Side-chain swaps in a minibinder against Cmr5

The target was the bacterial CRISPR-associated protein Cmr5.

Target sequence: MKKRIENYIEKAIKLIEEDLSNKKIESLSSAFNGYISSFGAALIQSDLKIAVALFENKKSSKKADSTYLMNLILRLIDENAEEDMLLKYIINSDENEKALKNKIKDAAIAVKLAIRTFDLKDE

Starting binder sequence: NNSEEDERYLELLIRAAMRLIRRIMRNARERGGFTDEERALLQFLRPELPMLRAEREAAREQSQ

Computed backbone of the complex, before any changes:
Amino acid sequence: MKKRIENYIEKAIKLIEEDLSNKKIESLSSAFNGYISSFGAALIQSDLKIAVALFENKKSSKKADSTYLMNLILRLIDENAEEDMLLKYIINSDENEKALKNKIKDAAIAVKLAIRTFDLKDE
Amino acid sequence: NNSEEDERYLELLIRAAMRLIRRIMRNARERGGFTDEERALLQFLRPELPMLRAEREAAREQSQ
Repeated sequence: MKKRIENYIEKAIKLIEEDLSNKKIESLSSAFNGYISSFGAALIQSDLKIAVALFENKKSSKKADSTYLMNLILRLIDENAEEDMLLKYIINSDENEKALKNKIKDAAIAVKLAIRTFDLKDE
Repeated sequence: NNSEEDERYLELLIRAAMRLIRRIMRNARERGGFTDEERALLQFLRPELPMLRAEREAAREQSQ
């Protein structure tokens, strides 16, 4: 397994534990499994900004909030980020877009794996 | 005005979602089936499109 993904898994587990403990989220929805797989497919098949924008639509009627997953990814790729939205971070970044997309892909894989270590709430 | 910007943004998202769906359908036809990830993305997009269209219409009404 890629070293970056291993590091991201460890950090993602810790962040989710903190978010649950601090009530940033009430529970980890089982819908997140589908959402993170969907985001992975969107990254492969579309532009980075487009994929992120689709998953950060605050007015969605989705059962669980996919923007949480995007915020989690942001915190994995840059723990010191001033932005709270991944799309804004991408827009403001001077990093090469391909390199940034690869980090975001690795973070999404890590989130998918980290979620499996938790009890999920059926939606 | 904010309603016109919202309408434009929603239109971009709708077009992007439609483009993704068309690409998935094309790739699945050529391959002979959907991957599990493609199926998950279609399931994600299925309720999103009507909601995005409804929000776009609401934004149009606000801008008159």

All structures and binding outcomes described here were predicted by computer rather than measured.

Design 1 introduced Arg19Glu in the binder's helix 1 and Met51Asp in helix 2. Arg19 had grazed target Ile50, and Met51 had rested against target Ser61. Predicted affinity was much higher, and this design became the incumbent. Glu19 made no lasting contact, whereas Asp51 hydrogen-bonded to target Ser60 and Ser61, including the Ser61 backbone. A carboxylate probably suits this polar loop better than methionine, although the two swaps were not separated.

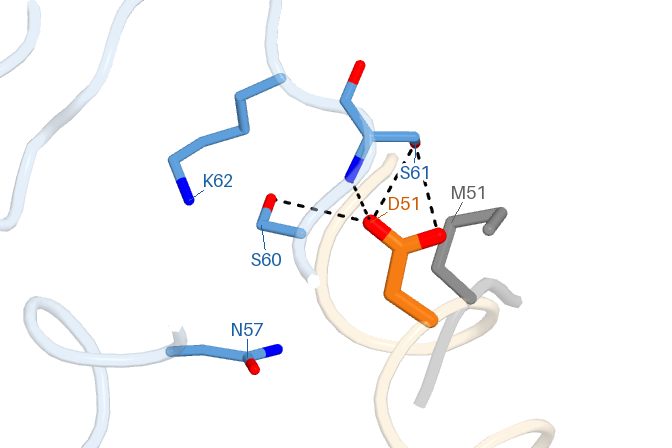
Met51Asp beside target Ser60 and Ser61, with the old side chain gray, the new one orange and target residues blue. The close-ups each come from a single predicted structure, whose polar contacts are dashed; the description keeps to bonds found in a majority of the models.

Design 2 combined Ala16Val and Leu20Lys in helix 1 with Glu55Thr in helix 2. Ala16 had touched target Ile50, Leu20 had touched target Gln45, and Glu55 had hydrogen-bonded to target Asn57 alongside Lys59. The design ranked far below the incumbent. No reliable complex emerged, perhaps because lysine brought a charge into a partly nonpolar site.

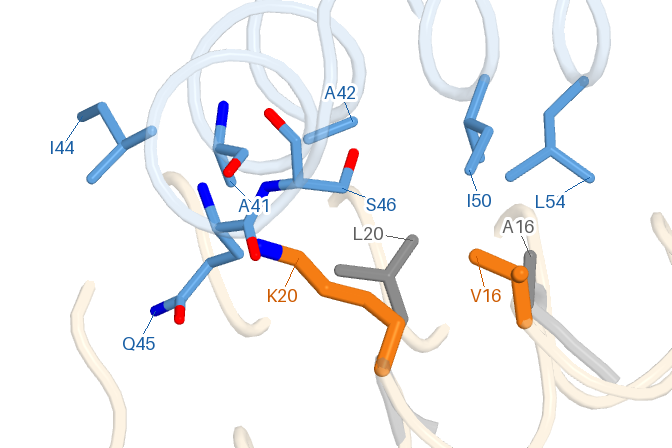
Leu20Lys and Ala16Val, overlaid on the earlier pose, near target Gln45 and Ile50.

Design 3 carried Asn27Tyr in helix 1 and Leu41Thr in helix 2. Asn27 had hydrogen-bonded to target Gln45, while Leu41 had nestled among target Ser38, Ala41, Ala42 and Phe55. This was expected to be a much weaker binder and was set aside. Its placement was uncertain, but threonine may be too short and polar for leucine's niche.

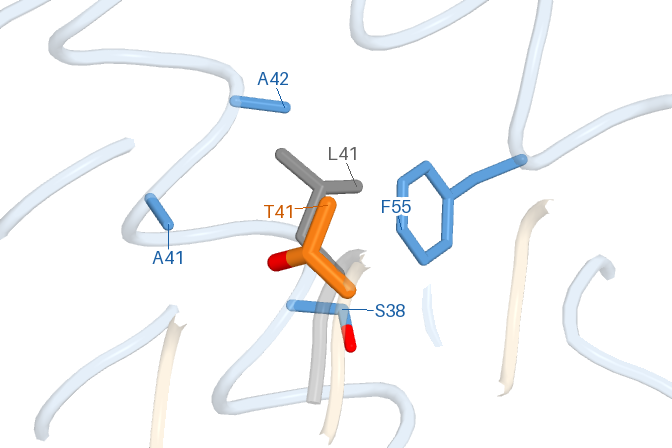
Leu41Thr among target Ser38, Ala41, Ala42 and Phe55.

Design 4 made the swaps Ile24Thr in helix 1 and Glu48Leu and Glu55Gln in helix 2. Ile24 had brushed target Gln45. Glu48 had hydrogen-bonded to target Asn57 and Ser60 and formed a salt bridge with Lys62, while Glu55 had contacted target Asn57 and Lys59. The design ranked far higher and took over as incumbent. Thr24 hydrogen-bonded to target Gln45, Leu48 settled against target Leu54, and Gln55 kept its predecessor's partners. Burying nonpolar surface may have outweighed the polar bonds lost at positions 48 and 51, since exposed bonds compete with water.

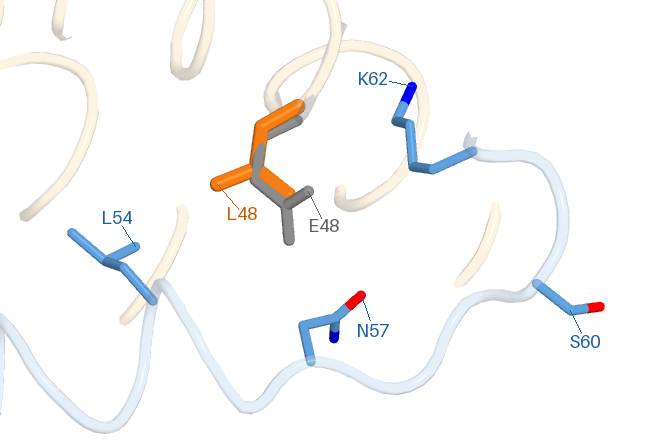
Glu48Leu with target Leu54, Asn57, Ser60 and Lys62.

In design 5, Tyr9Met and Leu20Met in helix 1 accompanied Glu38Asp in helix 2. Leu20 had lain against target Ala42 and Gln45. Tyr9 had only skimmed target Ala53 and Leu87, and Glu38 target Ala41 and Gln45. Predicted affinity fell sharply, so the incumbent stayed. Met9 and Asp38 held no contacts, and Met20 traded target Gln45 for Leu54. Binder Arg23, Thr24 and Asn27 each lost an interaction with Gln45, suggesting that helix 1 had loosened there.

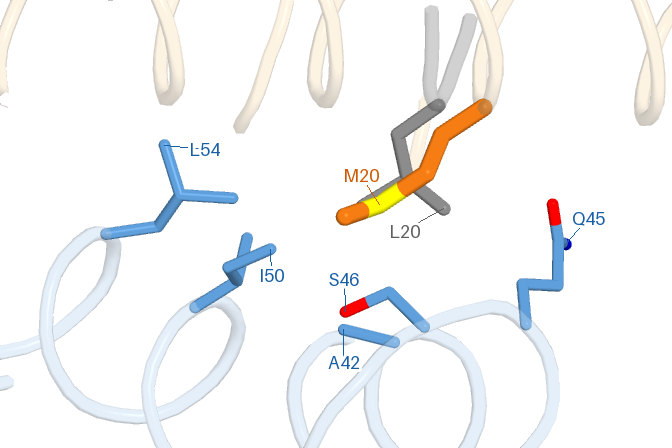
Leu20Met near target Ala42, Gln45 and Leu54.

Design 6 altered helix 2 with Glu37Trp, Ala40Gln and Leu41Ile. Glu37 had formed a salt bridge with target Lys112, Ala40 had faced target Gly34, Ser37 and Ser38, and Leu41 had covered target Ser38, Ala41 and Ala42. It ranked much lower and was dropped. No dependable pose was found. Losing the charge pair could have mattered, as could isoleucine's branching close to the backbone.

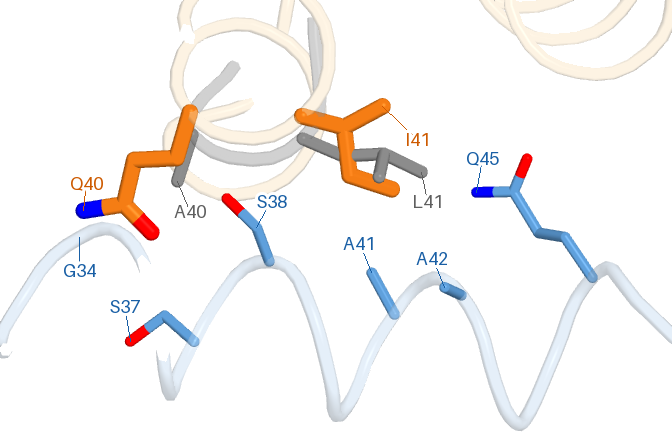
Leu41Ile and Ala40Gln near target Gly34, Ser38 and Ala42.

Design 7 paired Ala17Phe in helix 1 with Phe44Met in helix 2. Ala17 had just reached target Leu54, and Phe44 had leaned on target Tyr35, Ser38 and Phe55. A far weaker binder than the incumbent was expected. The complex could not be modelled with confidence. Plausibly, a ring crowded position 17, or methionine poorly replaced one beside the target's aromatics.

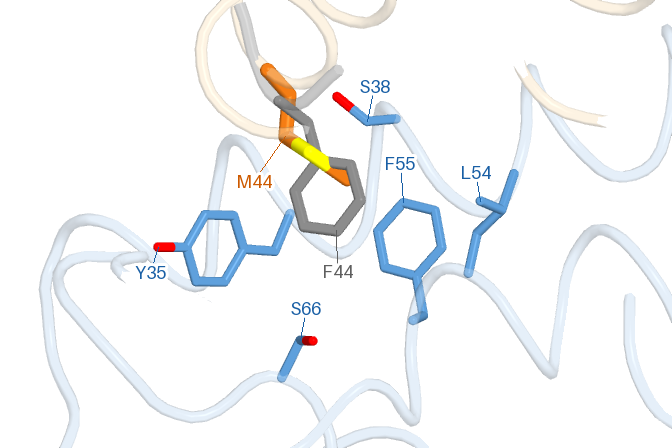
Phe44Met beside target Tyr35, Ser38 and Phe55.

Design 8 reverted helix 1 with Thr24Ile and revisited Glu38Asp in helix 2. Thr24 had hydrogen-bonded to target Gln45, which Glu38 had only grazed. Predicted affinity was essentially unchanged, and the incumbent was retained. Ile24 gave up the bonding, but Asp38 gained a hydrogen bond to Gln45. Either one compensated for the other, or Thr24 had contributed little.

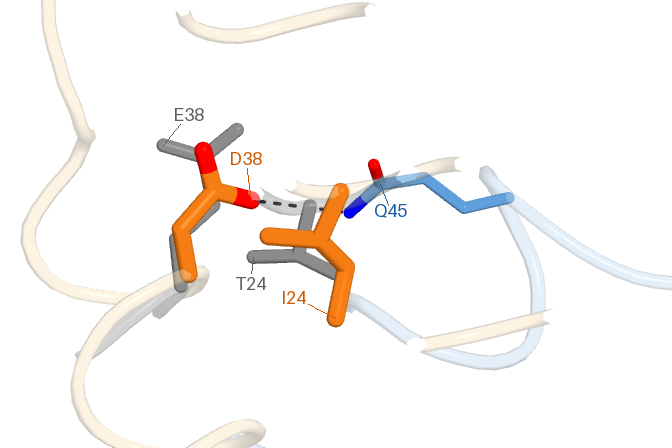
Thr24Ile and Glu38Asp around target Gln45.

Design 9 tried Leu20Phe in helix 1 and Glu38Arg in helix 2. Leu20 had touched target Ala42 and Gln45, with Glu38 at the fringe of target Ala41 and Gln45. The ranking dropped steeply, and neither swap was kept. No convincing pose appeared. Lysine, methionine and phenylalanine at position 20 had now all accompanied losses, hinting that leucine's shape matters, though none was tested alone.

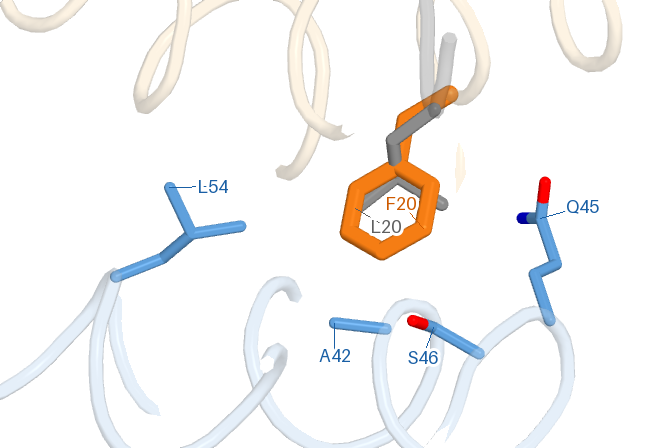
Leu20Phe near target Ala42, Gln45 and Leu54.

Design 10 comprised Leu13Val in helix 1 and Leu41Asn and Leu48Lys in helix 2. Leu13 had contacted target Ala53 and Leu54, Leu41 target Ser38, Ala41 and Ala42, and Leu48 target Leu54. Predicted affinity was far below the incumbent's. The binder found no well-defined position, probably because three hydrophobic contacts were shortened or made polar at once.

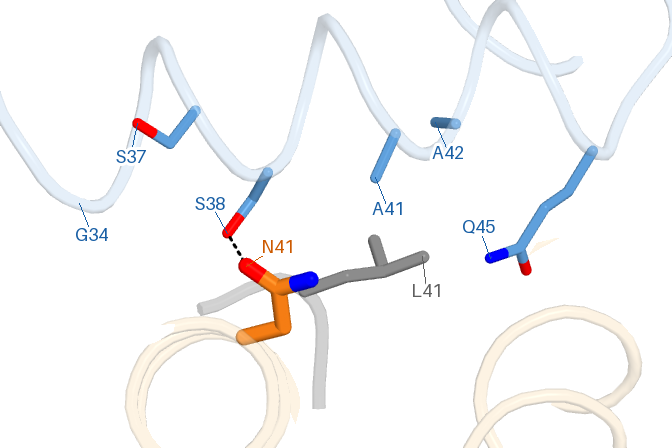
Leu41Asn near target Ser38, Ala41 and Ala42.

Design 11 brought Asn27Leu to helix 1 and Leu48Gln to helix 2, replacing a hydrogen-bond partner of target Gln45 and a nonpolar partner of target Leu54. It was expected to be a considerably weaker binder and was discarded. Leu27 hardly reached Gln45, and Gln48 lay against target Lys62 instead of Leu54. Each site apparently preferred its previous chemistry, although their shares of the loss were unknown.

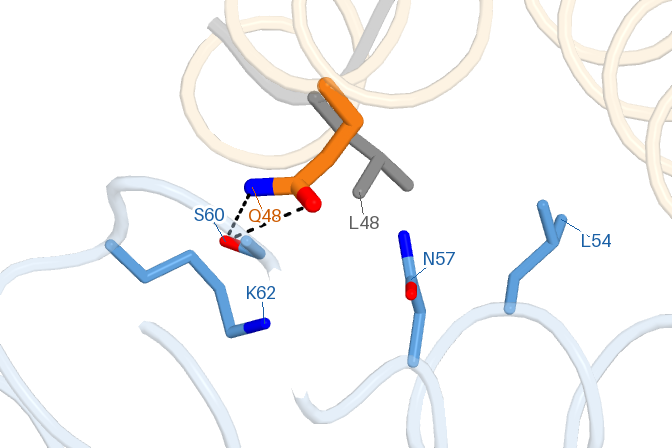
Leu48Gln with target Leu54 and Lys62.

Design 12 combined Ala40Asp and Leu41Asn in helix 2. Both old residues had made backbone hydrogen bonds to target Ser38, with Ala40 also touching target Gly34 and Ser37, and Leu41 target Ala41 and Ala42. It ranked well beneath the incumbent. No trustworthy pose resulted, as with every replacement of Leu41. Polar groups here would probably shed water without finding enough partners.

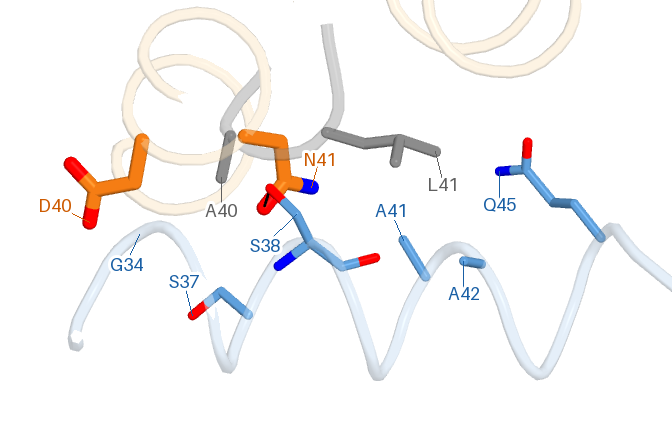
Leu41Asn and Ala40Asp near target Gly34, Ser38 and Ala42.

Design 13 introduced Glu38Gln and Ala40Leu in helix 2. Glu38 had skirted target Ala41 and Gln45, and Ala40 had faced target Gly34, Ser37 and Ser38. Predicted affinity was higher, making this the new incumbent. Gln38 hydrogen-bonded to target Gln45, while Leu40 lay over target Gly34 and kept the backbone bond to Ser38. Binder Asp51 also regained its bond to target Ser60. Amide pairing, or fuller coverage of the glycine, could explain the gain.

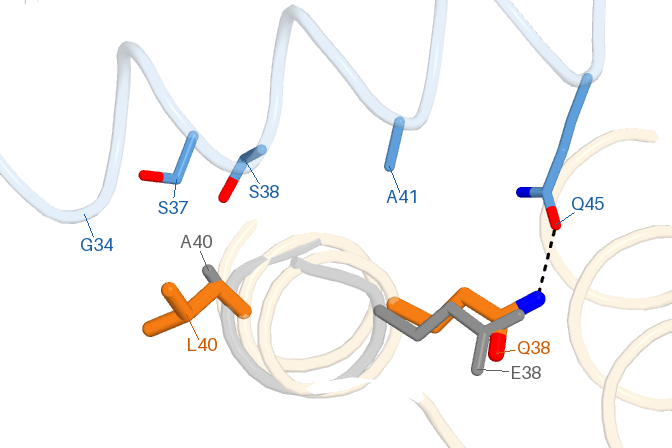
Ala40Leu and Glu38Gln with target Gly34, Ser38 and Gln45.

Design 14 carried Leu40Arg and Phe44Tyr in helix 2. Leu40 had covered target Gly34, and Phe44 had met target Tyr35, Phe55 and Lys62. It ranked about level with the incumbent, which remained in place. Arg40 preserved leucine's contacts. Tyr44 kept the aromatic contacts and added hydrogen bonds to target Ser66 and the Leu54 backbone, which may merely have repaid the cost of burying a hydroxyl.

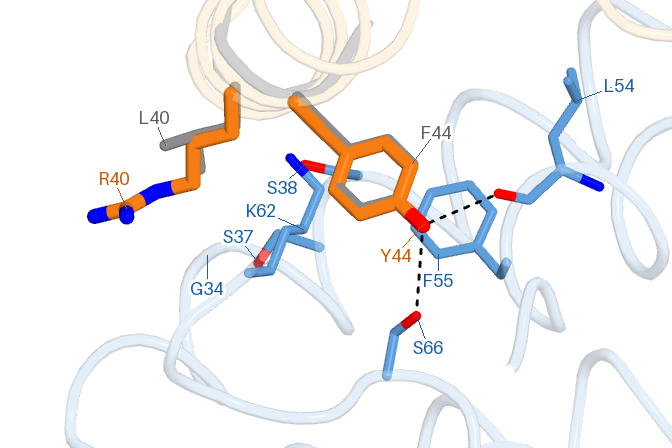
Phe44Tyr and Leu40Arg near target Gly34, Leu54, Phe55 and Ser66.

Design 15 comprised Glu5Thr in helix 1 and Glu57Ala and Gln62Ala in helix 2, where none of the old residues had persistently touched the target. Predicted affinity barely moved, and the swaps were not adopted. The replacements made no contacts either, as would be expected outside the interface.

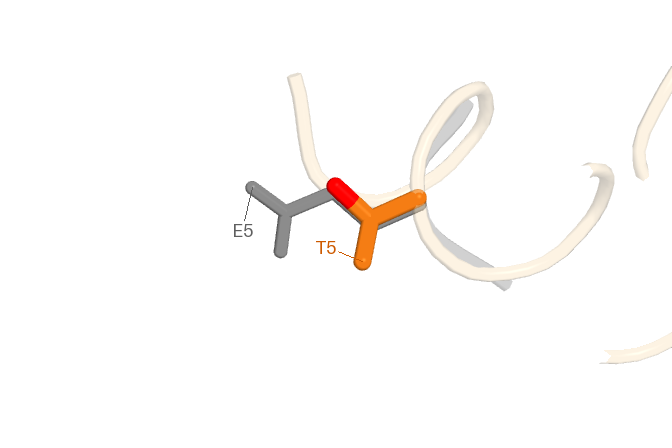
Glu5Thr, with no target residue close enough to draw.

Design 16 added Asp36Arg and Gln43Arg to helix 2, again at positions without lasting target contact. It was expected to bind about as well as the incumbent, which stayed. Arg36 merely brushed target Ser37 and Arg43 found no partner, so the extra positive charge apparently had little to act on.

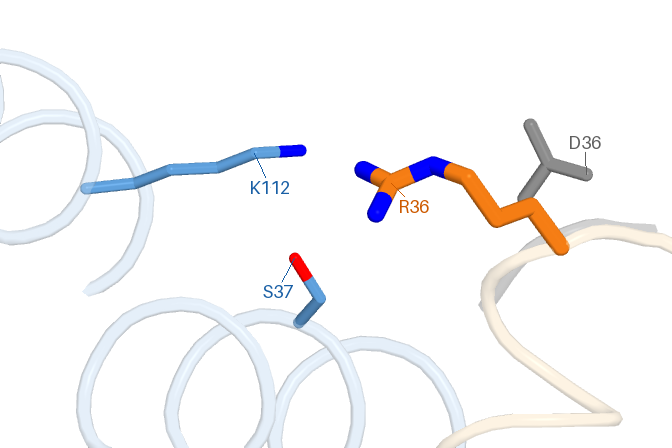
Asp36Arg near target Ser37 and Lys112.

Design 17 paired Leu13Ile in helix 1 with Leu40Phe in helix 2. Leu13 had rested on target Ala53 and Leu54, and Leu40 on target Gly34. Its rank was far lower, and it was not pursued. Ile13 scarcely reached its partners, while Phe40 extended its contacts to target Ser37 and Ser38. Poorer packing at position 13 would fit the earlier valine result, but the bulky ring could also have been responsible.

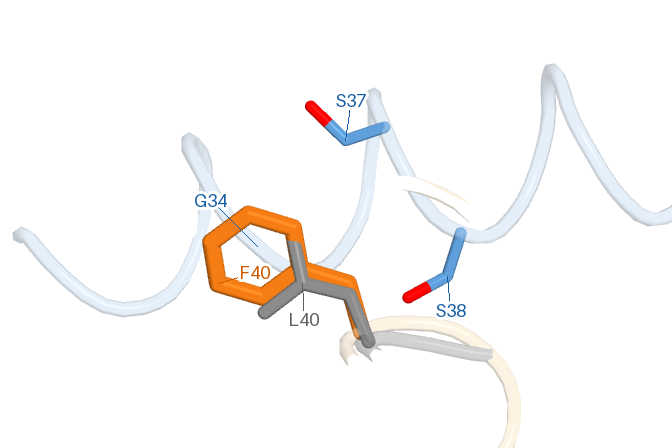
Leu40Phe beside target Gly34, Ser37 and Ser38.

Design 18 made the helix 2 swaps Phe44Leu and Leu45Arg. Phe44 had contacted target Tyr35, Phe55 and Lys62, and Leu45 had grazed target Leu54. Much lower affinity was predicted, leaving the incumbent unchanged. The pose was unresolved. Losing the ring may have been costly, as with methionine, and arginine would have put a charge beside nonpolar surface.

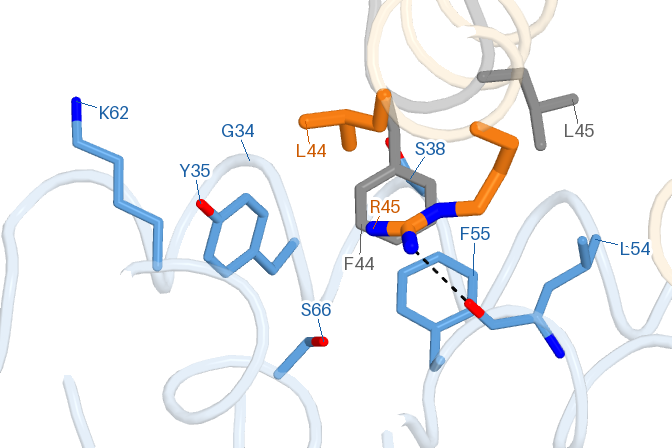
Phe44Leu and Leu45Arg near target Tyr35, Leu54 and Phe55.

Design 13 was the best overall, ranking far above the start with a confidently modelled interface. It carried Arg19Glu, Ile24Thr, Glu38Gln, Ala40Leu, Glu48Leu, Met51Asp and Glu55Gln.

Final binder sequence: NNSEEDERYLELLIRAAMELIRRTMRNARERGGFTDEQRLLLQFLRPLLPDLRAQREAAREQSQ

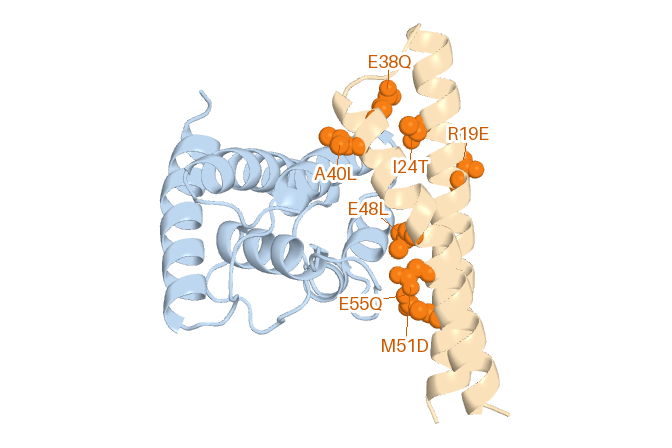
The final complex, with the target pale blue, the binder pale orange and the changed side chains as orange spheres.

Although swaps were always tested in groups, the predictions favored a hydrophobic center on the binder: Leu13 and Leu48 against target Leu54, Leu20 and Leu41 over target Ala42, and an aromatic ring at position 44 beside target Tyr35 and Phe55. Around it they favored polar partners: Arg23, Thr24, Asn27 and Gln38 for target Gln45, Asp51 for target Ser60 and Ser61, Gln55 for target Asn57, and Glu37 for target Lys112. Leucine or arginine appeared acceptable at binder position 40, over target Gly34. The predictions disfavored putting polar residues in the center, removing the ring at position 44, or replacing the leucines at 13, 20 and 41, even with similarly hydrophobic side chains.